# Designing a minibinder for the acetolactate synthase small subunit

An exposed β-strand edge beside a partly hydrophobic helix poses two chemical problems at once: a binder must pair with the strand's polar backbone while covering nonpolar side chains that lie close to charged ones. Such was the site on our target, the acetolactate synthase small subunit from a Nitrososphaeria archaeon. All structures were predicted, and effects on binding were computed from those models rather than measured.

Target sequence: MTETGKDGLKTVSLLVENKPGVLFRVVSHFKRRNYNIESIAVGPTEDKTVSRIVITMVADRRSMNSFVRLLRRTIDVLDVKTVEEDEVVARELALVKISARDRDAREQAIAYAKSRGAKVAELTETTVVLEVSDTFERVEDFINSASGFNVSGISRTGVTVIEKQ

Starting binder: GEAIKKLAKEVKLAFVAVVRNIFPGITATLNDDGSVRLEPKDDDYKIKALSDEEPDGEYVQVHAIIERKDGRITTIHFNMALLDDDDQ

Computed backbone of the complex, before any changes:
């Protein structure tokens, strides 16, 4: 009775013991699944013994619920949450390098960044590096809308999240 | 020391396992010198970025950006603290 029969962008956040063994166990759940993974980011929390794994993928809700149930039964996985936009702050940082030997092209890239609330992280005679920090979808839109520039490099951190409360 | 280097290796091996499971068309290996290597078998994937670091022996950081044939990008980023057995 929901729109869950369609694939959509889904994000899950795991809190795990900071041990390599848990990474292997979580990874083992991917092998038999045809998940379309957009990002996996593993990082420390304020507790050095606990890490956060944030996985963003294209999946329907039923597949995501099954994946979440499997993760919850995994040794050293302490918590698993499907991310809801009104419950978390979600961000990804991207650096977009633009080759722009012409001054007008560099000025256009700078204006583009300004119009999107992005930063100019570096400016040389031949390049402009733009920095955007936003939700996954807005970072995607920033990059796609930059296709009119000569993009020579992209670096992305993957999505991280934290609960609002 | 030796315990910290073993933990760093295990994190890098987990990273390699993730790539192998998600991208069967990429040969992923950990070299003897501790570096990660990703080699697409054909034109289905491009490795846009790959780095691995162990800053100050306190963390292991491995990052890859993989472009699929349709232009979609997958980002995999591990940053894990290296703790020995007495950090409980």
């Amino acid at each position: 009775m929901t729109e869950t029969g369609k694939d959509g962008l889904k994000t899950v956040s795991l809190l795990v013991e900071n041990k390599p063994g848990v990474l292997f166990r979580v990874v083992s759940h991917f092998k038999r699944r045809n998940y379309n993974i957009e990002s996996i980011a593993v990082g420390p929390t304020e507790d050095k013994t606990v890490s956060r794994i944030v996985i963003t993928m294209v999946a329907d809700r039923r597949s995501m619920n099954s994946f979440v149930r499997l993760l919850r039964r995994t040794i050293d996985v302490l918590d698993v949450k499907t991310v809801e936009e009104d419950e978390v702050v979600a961000r990804e940082l991207a650096l977009v390098k633009i080759s722009a030997r012409d001054r007008d092209a560099r000025e256009q890239a700078i204006a583009y960044a300004k119009s999107r609330g992005a930063k100019v992280a570096e400016l040389t005679e031949t390049t402009v590096v733009l920095e955007v920090s936003d939700t996954f979808e807005r970072v995607e839109d920033f990059i796609n809308s930059a296709s009119g520039f000569n993009v020579s490099g992209i670096s992305r951190t993957g999505v991280t999240v934290i609960e609002k409360q | 020391g030796e315990a910290i280097k073993k933990l760093a290796k295990e994190v890098k091996l987990a990273f390699v396992a993730v790539v192998r499971n998600i991208f069967p068309g990429i040969t992923a290996t950990l070299n003897d010198d501790g570096s990660v290597r990703l080699e697409p078998k054909d034109d289905d994937y491009k490795i846009k970025a790959l780095s691995d670091e162990e800053p100050d022996g306190e963390y292991v950081q491995v990052h890859a950006i993989i472009e699929r044939k349709d232009g979609r990008i997958t980002t995999i980023h591990f940053n894990m603290a290296l703790l020995d057995d007495d950090d409980q």

The 88-residue binder laid its first helix against target Pro20, Leu23, Phe24 and Val27, and paired its fifth strand with target Glu38, Ile40 and Val42. Each variant was built on and compared with the template, the best design so far. Substituted residues always belong to the binder.

## 1. E10R+Y59N+R68K+L83E

Binder Glu10 touched target Pro20, Tyr59 touched target Pro44, Arg68 hydrogen-bonded to target Asn36, and Leu83 lay against target Lys48 and Thr49. The mutant was expected to bind much as the template did, and was not kept.

Arg10 still reached target Pro20, and Lys68 preserved both the charge and the hydrogen bond. Asn59 lost target Pro44 and Glu83 kept only target Lys48, suggesting that the lost contacts mattered little.

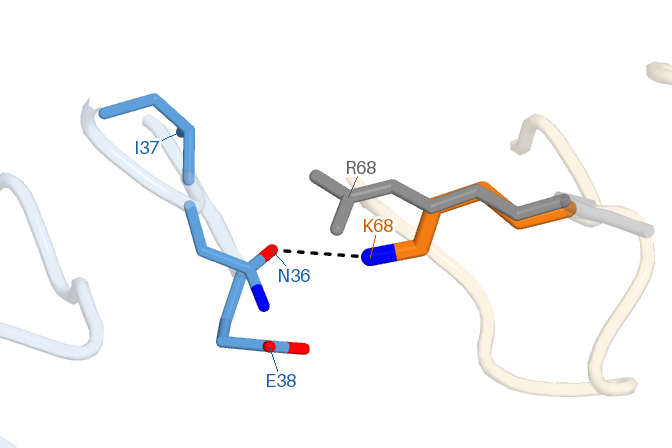
R68K near target Asn36, Ile37 and Glu38, with the old side chain gray, the new one orange and target residues blue. Each close-up shows one of several predicted models, with close polar atoms joined by dashes; some don't hold up in repeat predictions, and the text doesn't count them.

## 2. V11W+L83E

Helix residue Val11 rested on target Pro20, and loop residue Leu83 on target Lys48 and Thr49. Together, these substitutions worsened predicted binding.

Trp11 spread across target Asn18 to Pro20 and Leu23, while Glu83 only grazed target Lys48. Binder Leu13 lost target Phe24, and binder His77 lost its hydrogen bond to target Thr157. L83E had been tolerated in variant 1, so the bulky indole probably disturbed the fit.

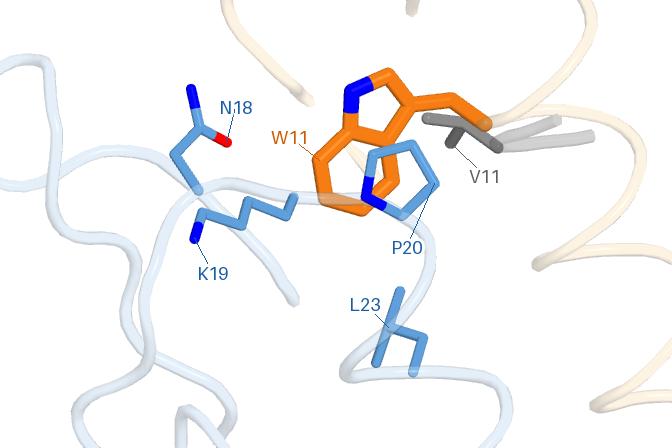
V11W beside target Asn18, Lys19, Pro20 and Leu23.

## 3. Y59V+N79D

Both original residues touched target Pro44, and Asn79 also paired with the backbone of target Val42. In our computational screen, the combination weakened binding greatly.

Asp79 kept those contacts, but Val59 made no lasting ones, and the bond from binder His77 to target Thr157 disappeared. Tyr59 had seemed dispensable earlier, which cast suspicion on a carboxylate poorly solvated beside the strand pairing, although neither substitution was tested alone.

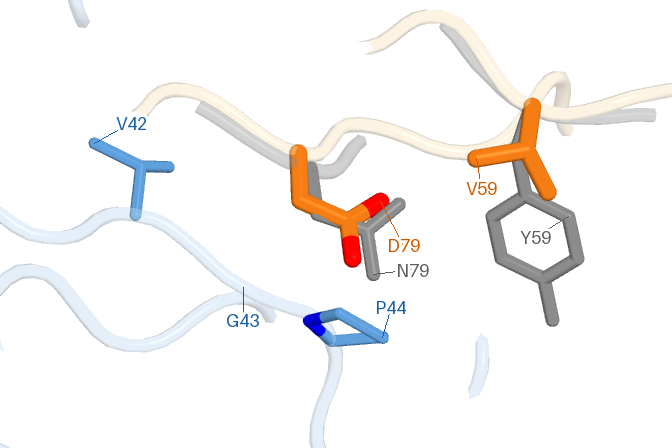
N79D and Y59V near target Val42, Gly43 and Pro44.

## 4. N21D+M80Y

Asn21 met target Val27 and Lys31, while Met80 lay against target Asn18, Leu23 and Val42. The predicted outcome was a loss of affinity.

Tyr80 retained those partners and added a hydrogen bond to the backbone of target Lys19. Asp21 kept target Lys31 but lost Val27. A charge may have suited this partly nonpolar patch poorly, or the ring may have been awkward to accommodate.

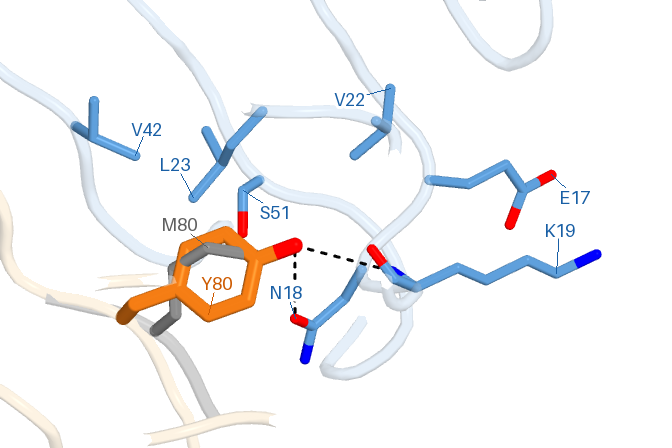
M80Y among target Asn18, Lys19, Leu23 and Val42.

## 5. R72L+I76A+N79R+L83Q

Arg72 hydrogen-bonded to target Asn36 and formed a salt bridge with target Glu38, and Ile76 brushed target Ile40. Asn79 paired with target Val42, and Leu83 touched target Lys48 and Thr49. With all four replaced, the binder's hold was predicted to loosen sharply.

No reliable binding arrangement emerged. Leucine could not form the salt bridge, and alanine favors β-strands less than isoleucine does, but the cause remained unresolved.

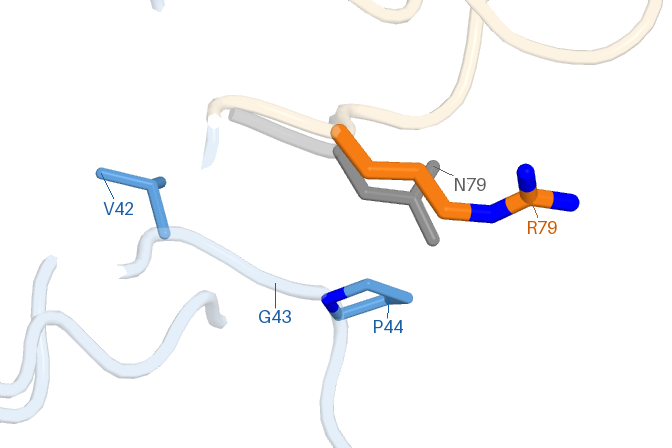
N79R near target Val42, Gly43 and Pro44.

## 6. R72K+N79H

Arg72 engaged target Asn36 and Glu38, and Asn79 engaged target Val42 and Pro44. Predicted affinity for this variant stayed about the same, so the template stood.

Lys72 hardly reached target Glu38, suggesting that the salt bridge was dispensable. His79 kept the contacts of Asn79, as might be expected where the hydrogen bonds came from the main chain.

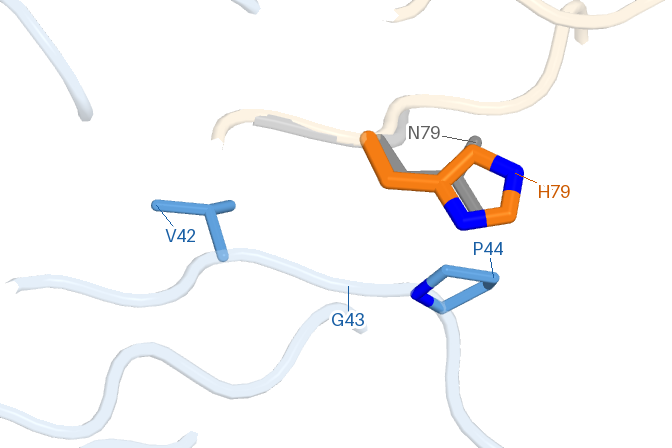
N79H beside target Val42, Gly43 and Pro44.

## 7. E10Q+R68L+I76V+A81V

Glu10 touched target Pro20, Arg68 hydrogen-bonded to target Asn36, Ile76 skimmed target Ile40, and the backbone of Ala81 bonded to target Asn18. This mutant was expected to bind far less avidly than the template.

Gln10, Val76 and Val81 kept these contacts, and Val81 added target Lys48. Leu68, unable to hydrogen-bond through its side chain, lost its partner. That was a plausible cause, though the smaller residue at 76 might also have weakened the binder's own packing.

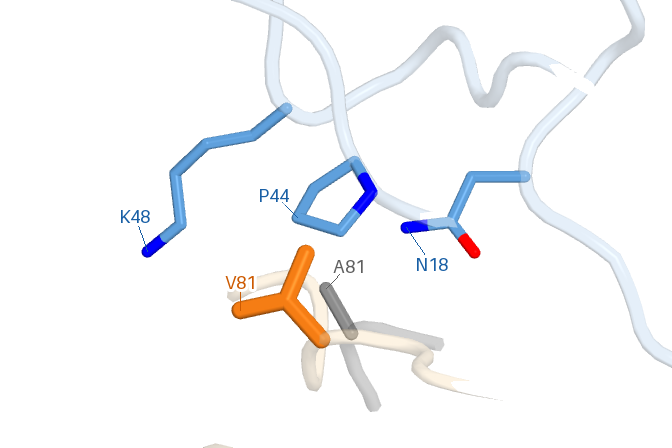
A81V near target Asn18, Pro44 and Lys48.

## 8. R68N+T74Y

Arg68 bonded to target Asn36, while Thr74 lay against target Ile37 and hydrogen-bonded to its backbone. Replacing both worsened modelled binding.

Asn68 made no persistent contact, probably because it was too short. Tyr74 touched target Ile37 and Glu38 but lost the hydrogen bond. Extra aromatic surface apparently could not make up for the missing polar interactions.

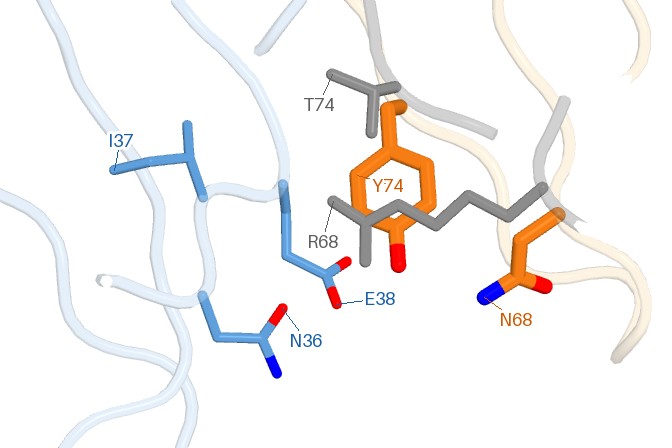
T74Y and R68N near target Asn36, Ile37 and Glu38.

## 9. I22V+R72Y+T75S+N79H

Ile22 sat against target Phe30 and Ile37, and Arg72 engaged target Asn36 and Glu38. Thr75 paired with target Glu38 and Ile40, and Asn79 with target Val42. The screen predicted much weaker binding.

The complex could not be modelled with confidence. N79H had been tolerated in variant 6, so likelier causes were reduced helix packing, the lost charge at 72, or the loss of strand-favoring β-branching at 75.

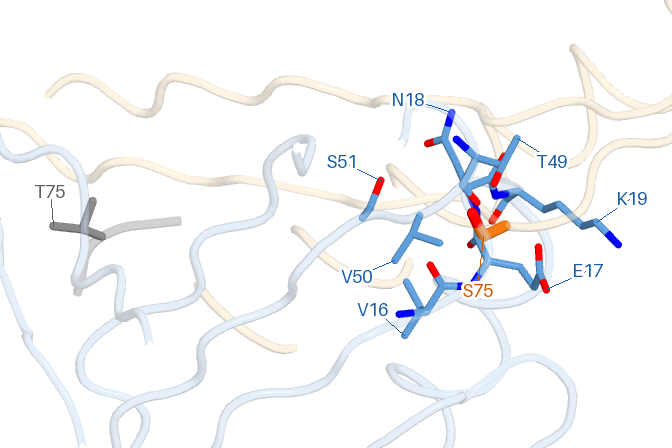
T75S in the variant overlaid on the template's pose, with target Val16 to Lys19 and Thr49 to Ser51.

## 10. I22V+I76Q+H77I+N79M

Ile22 contacted target Phe30 and Ile37, and Ile76 lightly touched target Ile40. His77 paired with target Ile40 and Val42 and bonded to the backbone of target Thr157, while Asn79 paired with target Val42. The predicted result was a large loss of affinity.

Again there was no dependable pose. Ile77 lacked a hydrogen-bonding side chain and Gln76 replaced a hydrophobic strand residue, but their effects could not be separated from the rest.

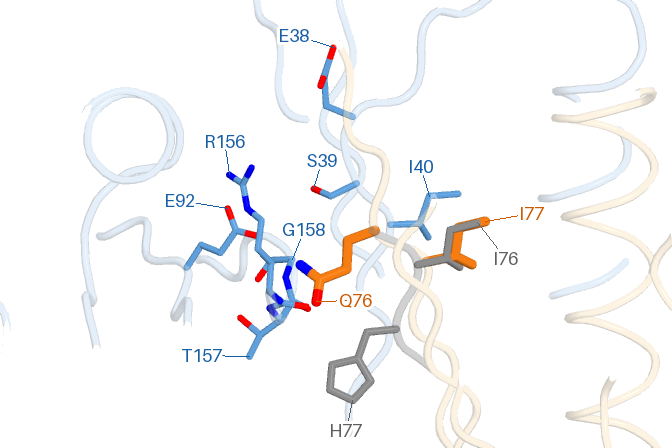
I76Q and H77I overlaid on the template's pose, near target Glu38 to Ile40 and Arg156 to Gly158.

## 11. N21I+I65N

Asn21 in the helix touched target Val27 and Lys31, and Ile65 in the fourth strand touched target Ser155 and Arg156. With both substitutions present, the binder's hold was predicted to tighten, and this variant became the template.

Ile21 lay against target Phe30 and Lys31, and Asn65 hydrogen-bonded to the backbone of target Arg156. Each seemed better matched to its surroundings, one covering an aromatic ring and the other satisfying a polar backbone group, though their contributions were not separated.

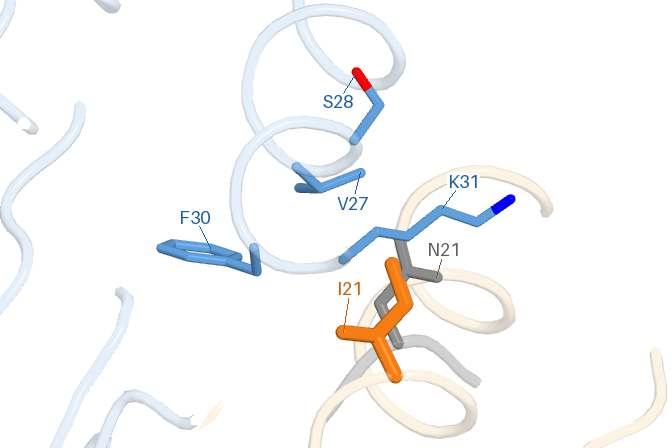
N21I beside target Val27, Phe30 and Lys31.

## 12. L7Q+E10L+A49V+R72K

Leu7 and Glu10 touched target Pro20, and Glu10 now also bonded to the backbone of target Gly21. Ala49 grazed target Ile154 and Ser155, and Arg72 formed a salt bridge with target Glu38. Predicted affinity went up, and all four substitutions were carried forward.

Gln7 kept target Pro20, Leu10 covered target Pro20 and Phe24, and Val49 settled against target Ser155. Lys72 only brushed target Glu140. Added nonpolar packing may have outweighed the lost polar contacts.

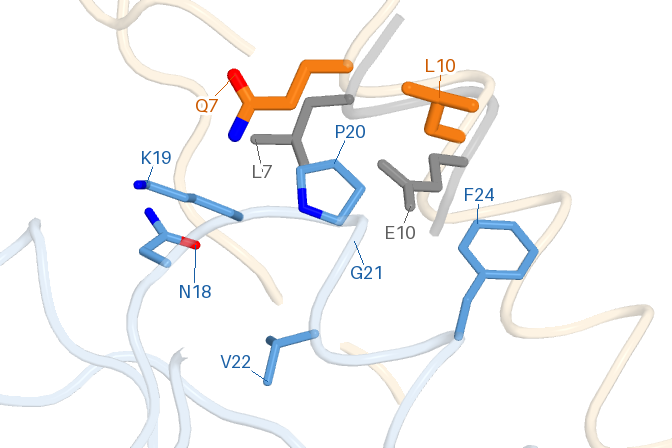
E10L and L7Q near target Pro20, Gly21 and Phe24.

## 13. R68M+N79H

In the new template, Arg68 hydrogen-bonded to target Asn36 and the backbone of Ile37, and had taken over the salt bridge to target Glu38. Asn79 still paired with target Val42. The mutant was expected to bind far less avidly.

No trustworthy pose was found. Since His79 had been tolerated in variant 6, the likelier cause was Met68, which offered length but neither charge nor hydrogen-bond donors.

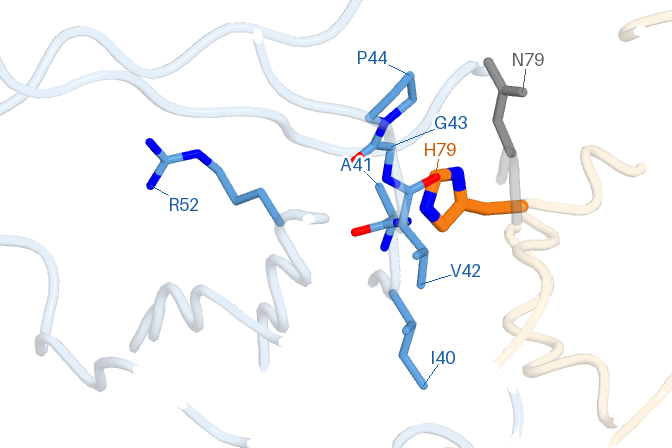
N79H overlaid on the template's pose, near target Ile40 to Pro44 and Arg52.

## 14. K6R+D87E

Neither Lys6 in the helix nor Asp87 in the tail had a lasting target contact. Exchanging them left predicted binding essentially alone, and the template was retained.

Arg6 stayed clear of the target and Glu87 only skimmed target Thr49. Both substitutions preserved charge at the periphery, which probably explained the lack of effect.

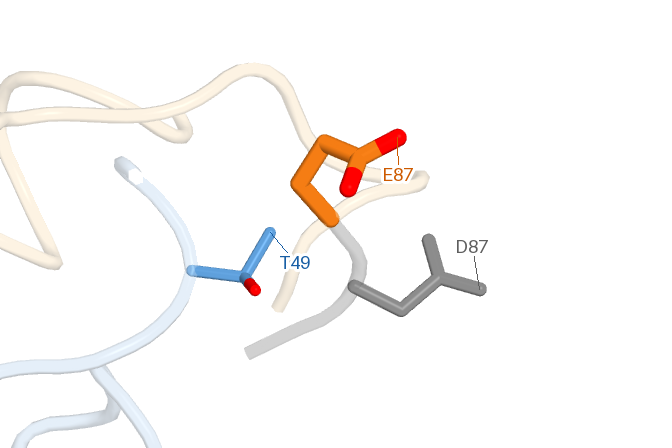
D87E near target Thr49, with the old binder overlaid on the new pose.

## 15. I21Y+T75E

Ile21 covered target Val27, Phe30 and Lys31. Thr75 paired with target Glu38 and Ile40 and lay against target Thr157 and Gly158. Our screen predicted that the pair would weaken binding severely.

The models gave no convincing complex. Glu75 would have brought a negative charge close to target Glu38 and Glu92, and Tyr21 may have been too large. Either could have been responsible.

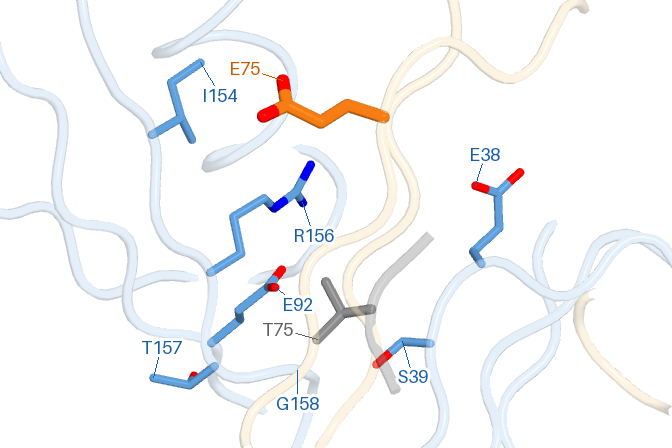
T75E overlaid on the template's pose, near target Glu38, Glu92 and Arg156 to Gly158.

## 16. L10E+E53V+T75V+N79F

Leu10 touched target Pro20 and Phe24, while Glu53 had no stable partner. Thr75 paired with target Glu38 and Ile40, and Asn79 with target Val42. The predicted outcome was no real change in affinity, and the template stayed.

Glu10 lost target Phe24, and Val53 made no lasting contact. Val75 and Phe79 preserved the strand pairing, with Val75 also reaching target Ser39 and Arg156. Valine resembles threonine in shape, so branching probably mattered more than the hydroxyl. Gains at these positions may have masked a cost of reverting Leu10.

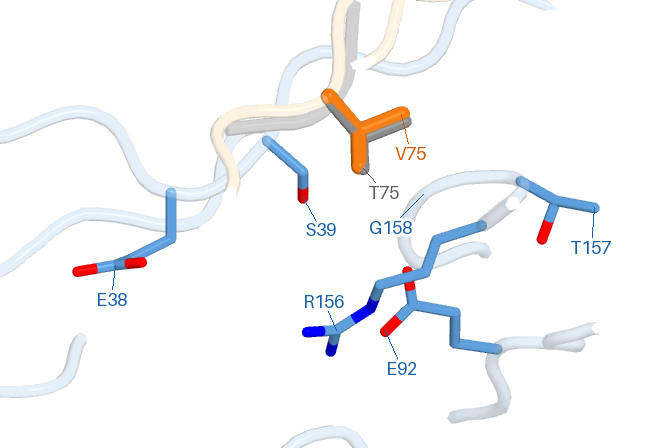
T75V among target Glu38, Ser39 and Arg156 to Gly158.

## 17. L13A+A17N+N79R+Q88F

Leu13 touched target Phe24, Ala17 grazed target Phe24 and Val27, Asn79 engaged target Val42 and Pro44, and Gln88 had no regular partner. With these substitutions, the binder's hold was predicted to remain about the same, and they were not adopted.

Ala13 and Asn17 made only glancing contacts, and Phe88 found no steady partner. Arg79 kept the backbone pairing, suggesting that it had not by itself caused the loss in variant 5.

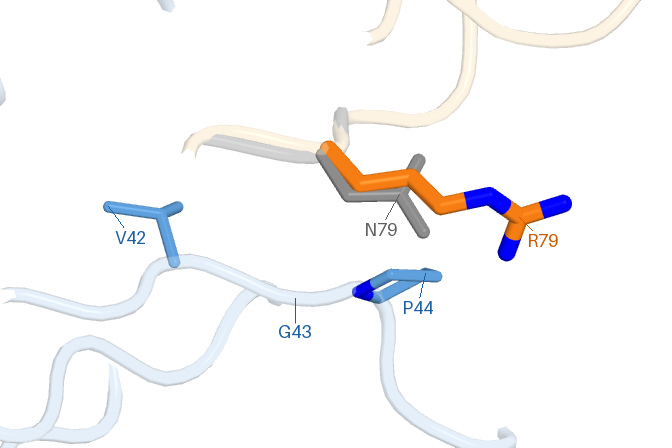
N79R beside target Val42, Gly43 and Pro44.

## What the predictions favored

The best design was variant 12, carrying L7Q+E10L+N21I+A49V+I65N+R72K. It was predicted to bind far better than the starting binder, with a confidently modelled interface.

Final binder: GEAIKKQAKLVKLAFVAVVRIIFPGITATLNDDGSVRLEPKDDDYKIKVLSDEEPDGEYVQVHANIERKDGKITTIHFNMALLDDDDQ

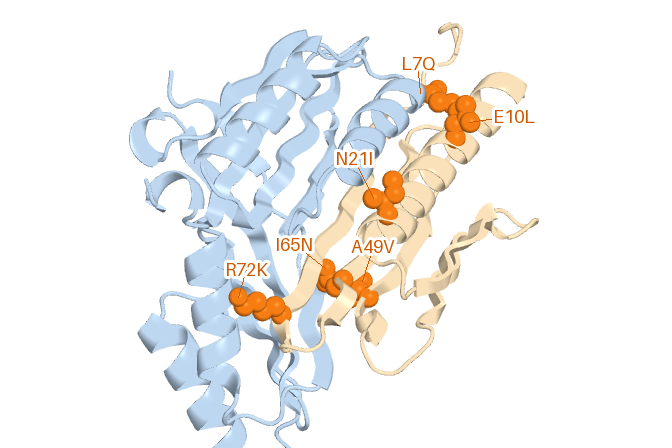
The final complex, with the target pale blue, the binder pale orange and side chains that differ from the start as orange spheres.

Every variant combined substitutions, so individual preferences remained inferences. The predictions favored backbone pairing of binder residues 75, 77 and 79 with target Glu38, Ile40 and Val42. Position 75 suited a small β-branched residue, whereas 79 could accept histidine, phenylalanine or arginine. Around this strand, the models favored a long cationic side chain at 68 for target Asn36 to Glu38, and hydrogen bonding from Thr74 to target Ile37, from His63 and Asn65 to target Arg156, and from His77 to target Thr157.

The target's helical face, from Pro20 to Phe30, suited moderately sized nonpolar side chains such as binder Val11, Ile21 and Ile22, with binder Phe78 and Met80 covering target Leu23 and Val42. Predicted binding fell in variants that removed the charge at 68, replaced Ile22 or Ile76, placed large aromatics at 11, 21, 74 or 80, or introduced acids at 21, 75 or 79.